# Editing an antibody against an archaeal UPF0147 protein

Target, the archaeal UPF0147 protein RBG13Loki_4075: MPRQTKTSKAAEAQKAIDNTVYMLDLIISDNQVPRNIRRTADEAKTALQNAKETPAVRASNAISLLDDLSNDPNCPVHTRTQIYQALSHLETIQD

Starting antibody Fv: VH: EVQLQESGTELVKPGASVKISCKASGYTFTDYEMHWVKQRPEQGLEWIGYIVPSDGKTKYNEKFKVKATLTADQSSSTAYMQLNSLTSEDSAVYFCKRVDENSYYDDYWGQGTTLTVSS VL: DIELTQSPSSLSASLGGKVTITCKASQDILKLLGWYQHKPGKGPRLLIHYTSTLQPGIPSRFRGSGSGRDYSFSISNLEGGDIATYYCLQDNLLLTFGGGTKLEIK

Backbone model:
């Protein structure tokens, strides 16, 4: 049974992070989304790009922020969908 | 009428600290972000950061993260910016600017605070 | 991290003339770009938001256009009161300013 190498696992984590950052950028740049939601998406992006932390720690911090957004009653439906997709990507990340 | 009244002109020595105030009136202070901007004739306008008065969260331009500290006092409807370890490079005009969550027409600035750092 | 490259850094023009200033973004900014006028001793004044929409009270001789990464701003029928420094600004979550254009009138 093949095991993921450390390099292959890191590449998969980076791809999931990149996909999530792309989706967060769509939220951050959407002027129909309330600014407080865009600010929290930006915090999540910053957490994902913190090179001082492992991908799993970066993902855990971003997930916490995005969970808060998914429960915000002022979050537009299309944005909530984008948040769930981002969470799905982040939940695949392992160190 | 919306007004942002900044503290007066400051003349300070190198190495000191200064705290610039921006008193808001004519609107609900906690409904808007407060941004700070540095203006020097040769370098133009630079964004320093913002504070969300309702929860105290801040965001800084990385260039200013060590230099500036933003705070807000809801009871006085006043935002503050503290600048530390002053050098001649900090001599500038500093503006506060509110930012509306829902309107691109919003254009309210303080009158500016001139800071001169001189020995 | 969006950068705005504004050109030119200074302009000299005659009363009644026309000037054009450009602003190039490092990436697509989805028309979220404004133009500010700044005179010494006063706070900046927003002239145009969302690329081309004039603020109330701003005369139509001020115009903006552009999309994607490339934006322009023009002033027609120049008046002495137009002497100022003009800035493009990306008004998104963070504020990003162009380098400014100092306008002088001969």
């Amino acid at each position: 049974m093949p095991r993921q190498t450390k390099t292959s696992k890191a590449a998969e984590a980076q791809k999931a992070i990149d996909n999530t950052v792309y989706m967060l950028d769509l939220i951050i740049s959407d002027n129909q989304v309330p600014r407080n939601i865009r600010r929290t998406a930006d915090e999540a992006k910053t957490a994902l790009q913190n090179a001082k932390e492992t991908p799993a720690v970066r993902a855990s911090n971003a997930i916490s922020l995005l969970d808060d957004l998914s429960n915000d009653p002022n979050c537009p439906v299309h944005t909530r969908t984008q948040i769930y997709q981002a969470l799905s990507h982040l939940e695949t990340i392992q160190d | 009428e919306v007004q942002l009244q900044e503290s007066g002109t400051e003349l300070v020595k190198p190495g000191a600290s200064v705290k610039i105030s921006c008193k808001a009136s004519g609107y609900t202070f906690t409904d808007y972000e407060m941004h700070w901007v540095k203006q020097r004739p040769e370098q133009g306008l630079e964004w320093i950061g913002y504070i969300v008065p309702s929860d105290g969260k801040t965001k800084y331009n990385e260039k200013f993260k060590v230099k500036a500290t933003l705070t807000a006092d809801q009871s006085s409807s006043t935002a503050y910016m503290q600048l530390n370890s002053l050098t001649s490079e900090d001599s500038a005009v500093y503006f506060c600017k509110r930012v509306d969550e829902n309107s691109y027409y919003d254009d309210y600035w303080g009158q500016g605070t001139t800071l001169t750092v001189s020995s | 991290d969006i950068e705005l490259t504004q050109s030119p850094s200074s302009l000299s023009a005659s009363l009644g003339g026309k000037v054009t200033i450009t602003c190039k973004a490092s990436q697509d900014i989805l028309k979220l770009l404004g133009w500010y006028q700044h005179k010494p001793g006063k706070g900046p004044r927003l002239l145009i938001h969302y690329t081309s929409t004039l603020q109330p009270g701003i005369p139509s001789r001020f115009r903006g256009s552009g999309s994607g990464r490339d934006y322009s701003f023009s002033i027609s029928n120049l008046e002495g009161g137009d002497i100022a420094t003009y800035y493009c600004l990306q008004d998104n979550l963070l504020l990003t300013f162009g380098g400014g254009t100092k306008l002088e009138i001969k």

The site runs from target I28 through a loop containing N31 to a helix bearing R35, R38, R39, D42 and E43. Antibody residues are marked VH or VL and numbered sequentially along each chain; unmarked residues belong to the target. All structures and binding effects here come from predicted complexes, not from measurement.

## 1. VL L93→G

VL L93, in CDR-L3, rests against I28, R38, R39 and D42, and its backbone hydrogen-bonds to R35. What happens without its side chain?

The edit is expected to hurt badly. No reliable binding arrangement emerges, probably because glycine leaves a gap and loosens the loop.

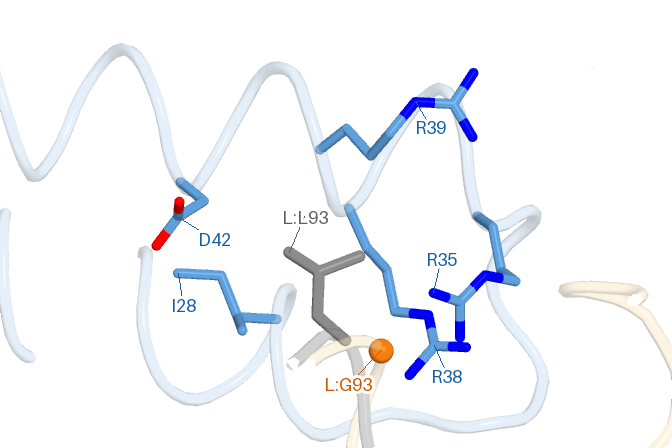
VL L93→G on the earlier pose near I28, R35, R38, R39 and D42, with the old side chain gray, the new orange and the target blue. In every panel, a dashed line is a polar contact in that particular model; the text goes by what most predictions agree on, which may be fewer bonds.

## 2. VH Y50→S

In CDR-H2, VH Y50 lies against R39. Can serine's smaller hydroxyl side chain substitute?

This variant is expected to be a much weaker binder. Its placement becomes uncertain, suggesting that the arginine needs the ring's broad surface.

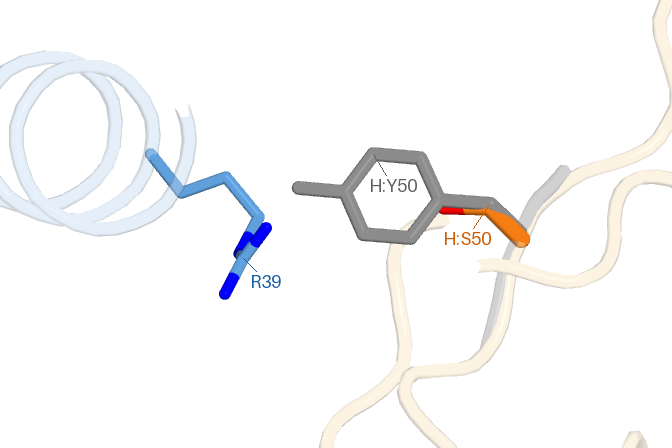
VH Y50→S on the earlier pose, beside R39.

## 3. VH Y50→D

How does a negative charge compare with the VH Y50 ring against R39?

The exchange is computed to be unfavorable. Aspartate forms a salt bridge with R39, and VH K59 also meets that arginine, but VL L93 loses its backbone bond to R35. Charge apparently makes up only partly for the ring.

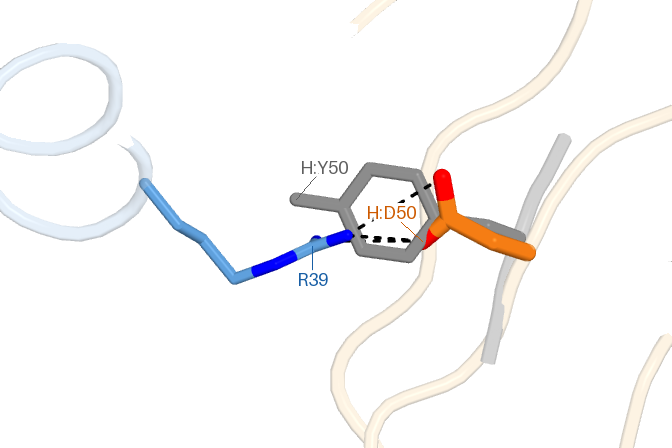
VH Y50→D beside R39.

## 4. VL L93→W

VL L93 sits among I28, R38, R39 and D42. What does a large aromatic do there?

Tryptophan is expected to hurt. It hydrogen-bonds to D42 and touches all three arginines, but leaves I28, and the antibody shifts. Although VH Y104 gains contacts, VH E33 loses its R35 salt bridge and VH Y50 leaves R39. The ring is probably too bulky.

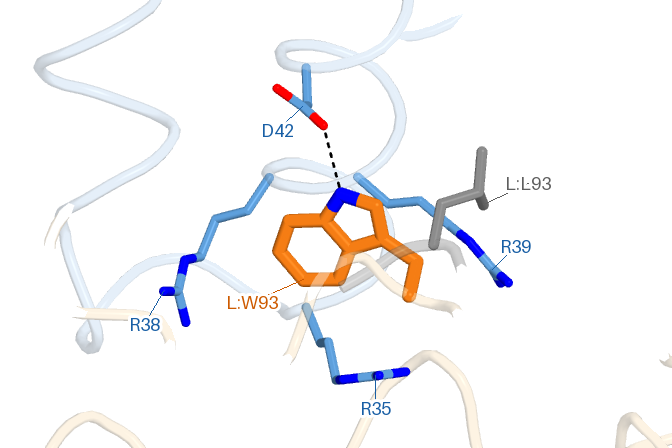
VL L93→W near R35, R38, R39 and D42, with the old binder overlaid on the new pose.

## 5. VH E33→D/D100→L

VH E33, in CDR-H1, forms salt bridges with R35 and R39, while VH D100, in CDR-H3, only grazes R35. What follows from shortening one acid and making the other hydrophobic?

The pair is computed to be strongly unfavorable, leaving no dependable pose. Lost reach or lost charge could be responsible; neither edit is tested alone.

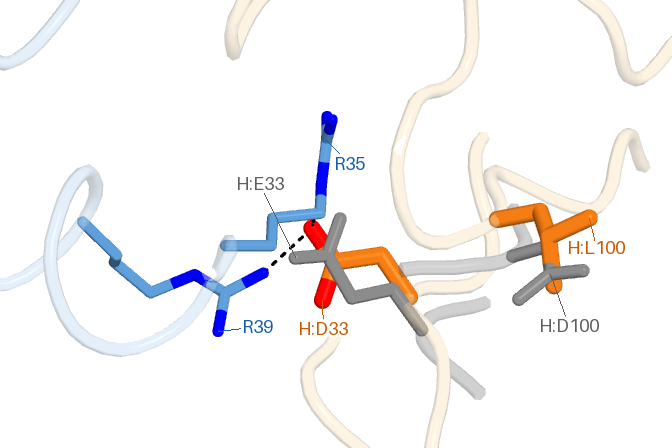
VH E33→D/D100→L near R35 and R39.

## 6. VL L93→N

Asparagine is about leucine's size, but polar. How does it suit the spot VL L93 fills between I28 and the charged helix?

A far weaker binder is expected, and the complex cannot be placed with confidence. Leucine's nonpolar surface likely matters, since it can cover I28 and the arginines' hydrocarbon stems.

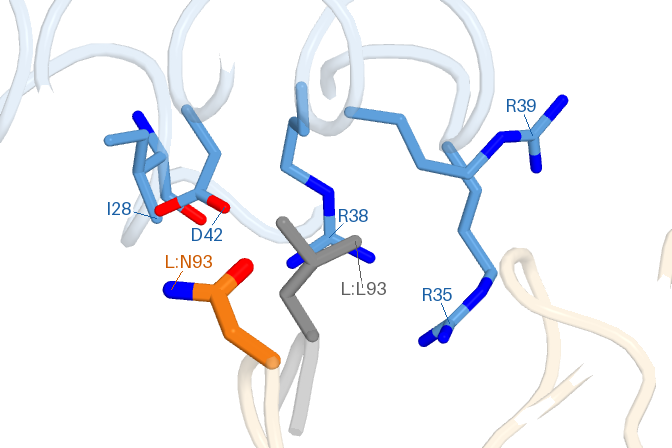
VL L93→N on the earlier pose, near I28, R35, R38, R39 and D42.

## 7. VH K57→R

VH K57, in CDR-H2, makes a salt bridge with E43. Are the two positive side chains interchangeable here?

Arginine is expected to hurt greatly, with no trustworthy pose remaining. The charge is preserved, and the known contacts do not explain so large an effect.

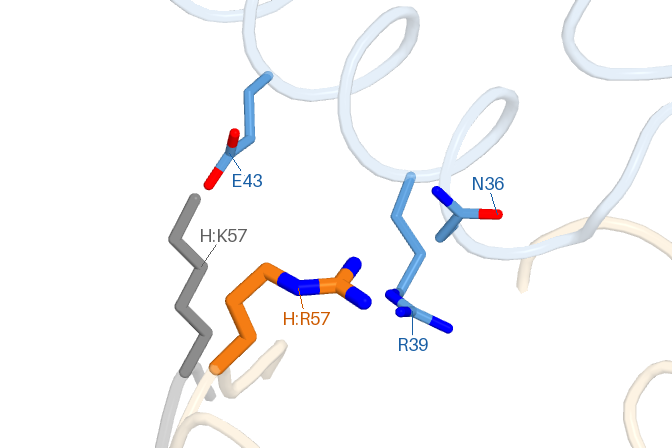
VH K57→R on the earlier pose, near N36, R39 and E43.

## 8. VH E101→D/VL L30→F

VH E101, in CDR-H3, touches R35 and forms a salt bridge with R39. VL L30, in CDR-L1, just brushes S29. What do a shorter acid and a larger hydrophobe do together?

They are expected to help, and both enter the current lead. VH D101 meets P34 and R35 and hydrogen-bonds to the R35 backbone, while VL F30 settles against L26 and S29. These contacts may outweigh losing the R39 bridge and VL L93's backbone bond, though neither edit can be credited separately.

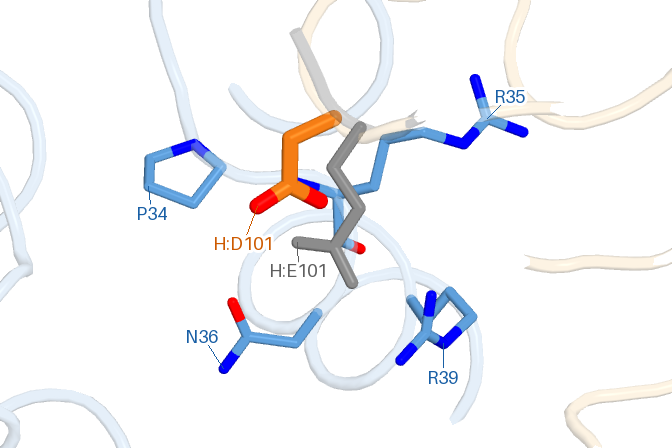
VH E101→D near P34, R35, N36 and R39.

## 9. VL N92→S

In the current lead, VL N92 of CDR-L3 hydrogen-bonds to S29. How does a shorter polar residue fare?

Serine is computed to be unfavorable. It bonds to R38 instead, and VH gains hydrogen bonds, but VH E33 loses its R35 salt bridge and VH V52 leaves R39. Those losses may outweigh the gains.

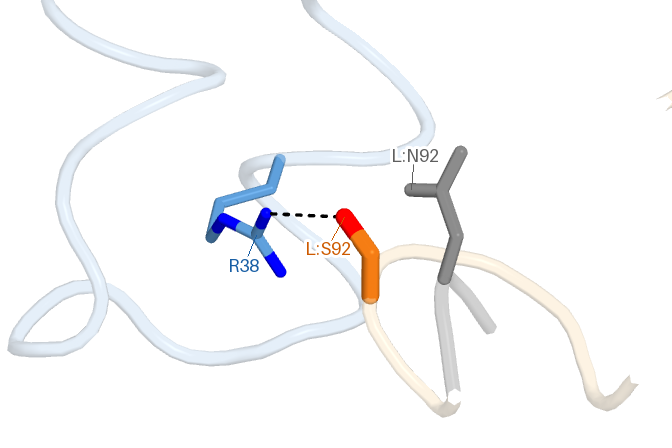
VL N92→S beside R38, with the old binder overlaid on the new pose.

## 10. VL L33→D

VL L33, in CDR-L1, has no consistent contact with the target. What does an acid do in its place?

The result is expected to be a stronger binder and becomes the current lead. VL D33 touches and hydrogen-bonds to N31, whose amide is a plausible partner for a carboxylate. VL L32 gives up S29 and N31, but VH D101 gains N36 and a backbone-to-backbone bond with R35, and VH N102 reaches P34.

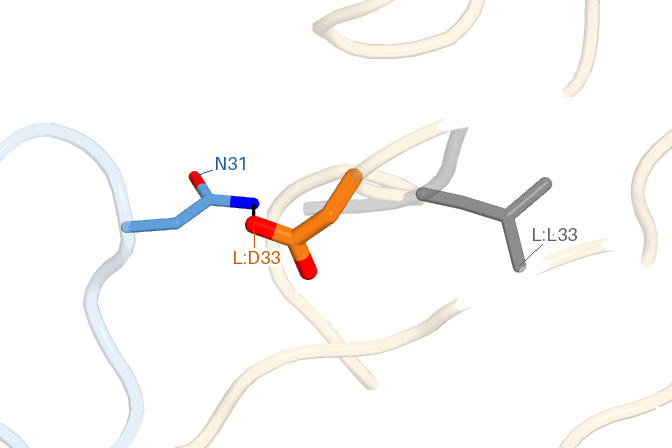
VL L33→D beside N31, with the old binder overlaid on the new pose.

## 11. VH D101→Y

Besides that backbone bond, VH D101 now touches R35 and N36 and has a salt bridge with R39. What if a ring replaces the acid?

Tyrosine is expected to hurt. The backbone bond and N36 contact survive, but the R39 bridge and packing against R35 go. A compact acid seems better suited to these arginines.

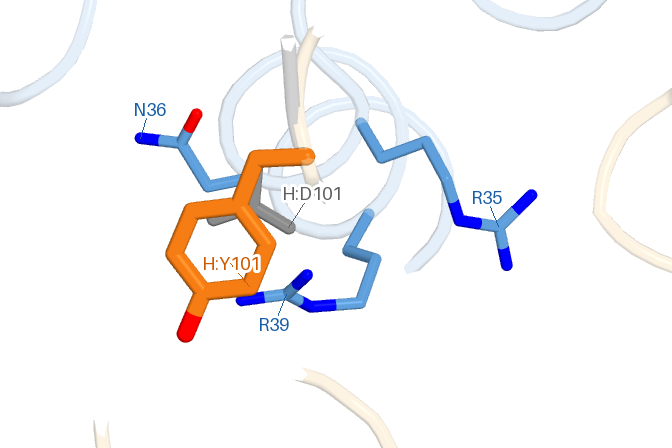
VH D101→Y near R35, N36 and R39.

## 12. VL N92→S

VL N92 now rests against S29 without a hydrogen bond. What does serine do in this setting?

This time it is computed to be favorable, and it joins the current lead. Serine keeps the S29 contact, and VL L93 regains its backbone bond to R35, although VH V99 leaves that arginine. Unlike in step 9, VL D33 is present and asparagine has no hydrogen bond to surrender, which may explain the reversal.

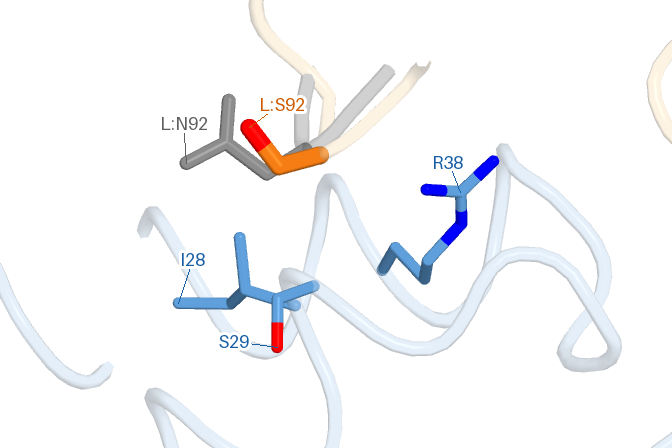
VL N92→S near I28, S29 and R38.

## 13. VL D91→T

VL D91, in CDR-L3, forms salt bridges with R35 and R38, and its backbone bonds to R38. Can a neutral polar residue fill that role?

A weaker binder is expected. Threonine hardly reaches N31, R35 or R38, and VL Y50 loses its bond to the N31 backbone. Giving up the charge that paired with both arginines is the likely cause.

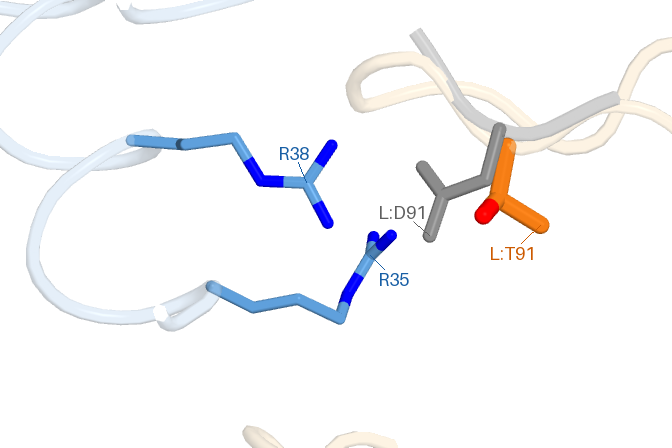
VL D91→T near R35 and R38.

## 14. VL S92→I

VL S92 lies against S29. What does a branched hydrophobe change?

Isoleucine is computed to be unfavorable. It keeps S29 and adds a backbone bond to R38, but VH D101 moves toward P34, losing N36, its R39 bridge and its backbone-to-backbone bond with R35. The extra bulk may disturb the fit across the interface.

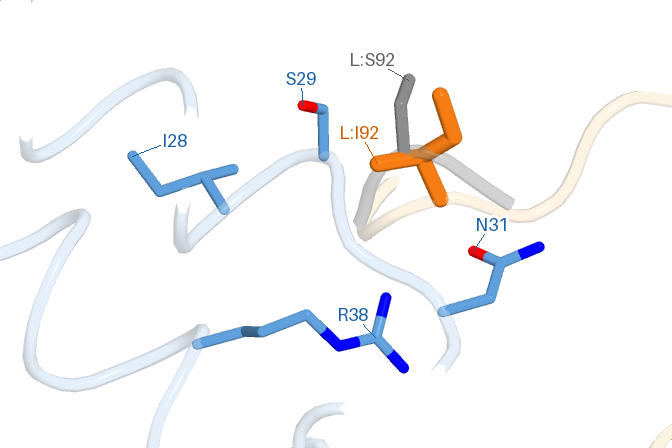
VL S92→I near I28, S29, N31 and R38.

## 15. VH D101→W/VL L93→Y

VH D101 engages R35, N36 and R39, while VL L93 contacts I28, R35, R38, R39 and D42. How do aromatics at both positions fare?

Together they are expected to hurt severely, and no convincing pose is found. Their effects cannot be separated, but the result agrees with steps 4 and 11.

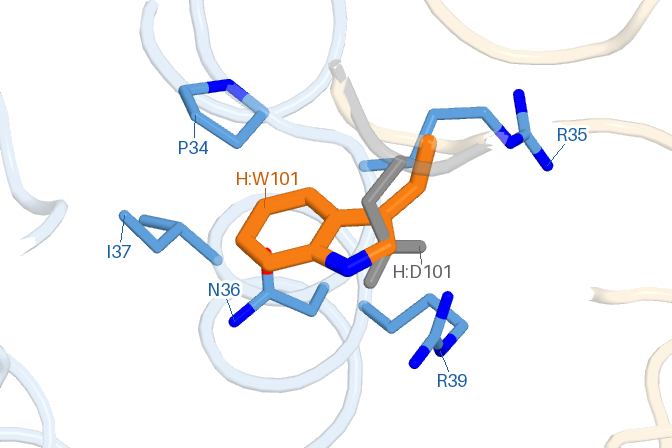
VH D101→W on the earlier pose, near P34, R35, N36, I37 and R39.

## What this target wants from a binder

The best design comes from step 12 and carries VH E101→D and VL L30→F/L33→D/N92→S. It is expected to be a much stronger binder than the start, with a confidently modelled interface.

Final sequence: VH: EVQLQESGTELVKPGASVKISCKASGYTFTDYEMHWVKQRPEQGLEWIGYIVPSDGKTKYNEKFKVKATLTADQSSSTAYMQLNSLTSEDSAVYFCKRVDDNSYYDDYWGQGTTLTVSS VL: DIELTQSPSSLSASLGGKVTITCKASQDIFKLDGWYQHKPGKGPRLLIHYTSTLQPGIPSRFRGSGSGRDYSFSISNLEGGDIATYYCLQDSLLLTFGGGTKLEIK

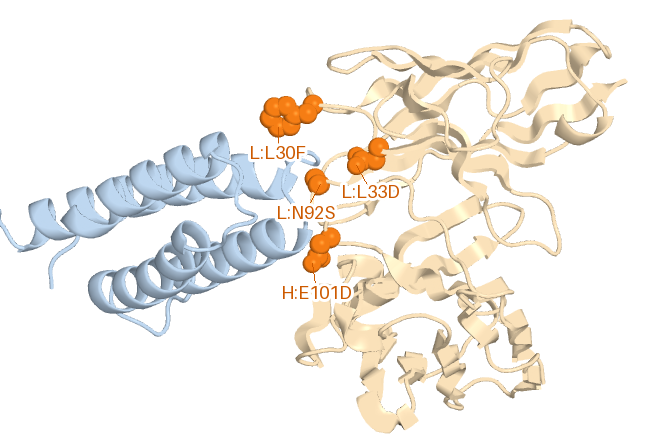
The final complex, with the target pale blue, the binder pale orange and the changed side chains as orange spheres.

The predictions favor acids around the target's arginines: VH E33 for R35 and R39, VL D91 for R35 and R38, and VH D101 for R39. VH K57 and K59 supply positive partners for E43 and D42. Shape counts too, with an aromatic at VH 50 against R39 and leucine at VL 93 between I28 and the helix.

Around the target's loop, they favor VL D33, which joins VL Y50 and VH Y104 at N31, and, once it is present, a small serine at VL 92. VL F30, which ends up against D30, is supported only as half of a pair.

They argue against shrinking, enlarging or making polar VL L93, removing the VH Y50 ring, neutralizing VL D91, adding bulky groups at VH 101 or VL 92, and swapping VH K57 for arginine. A new bond is best judged alongside whatever it displaces elsewhere.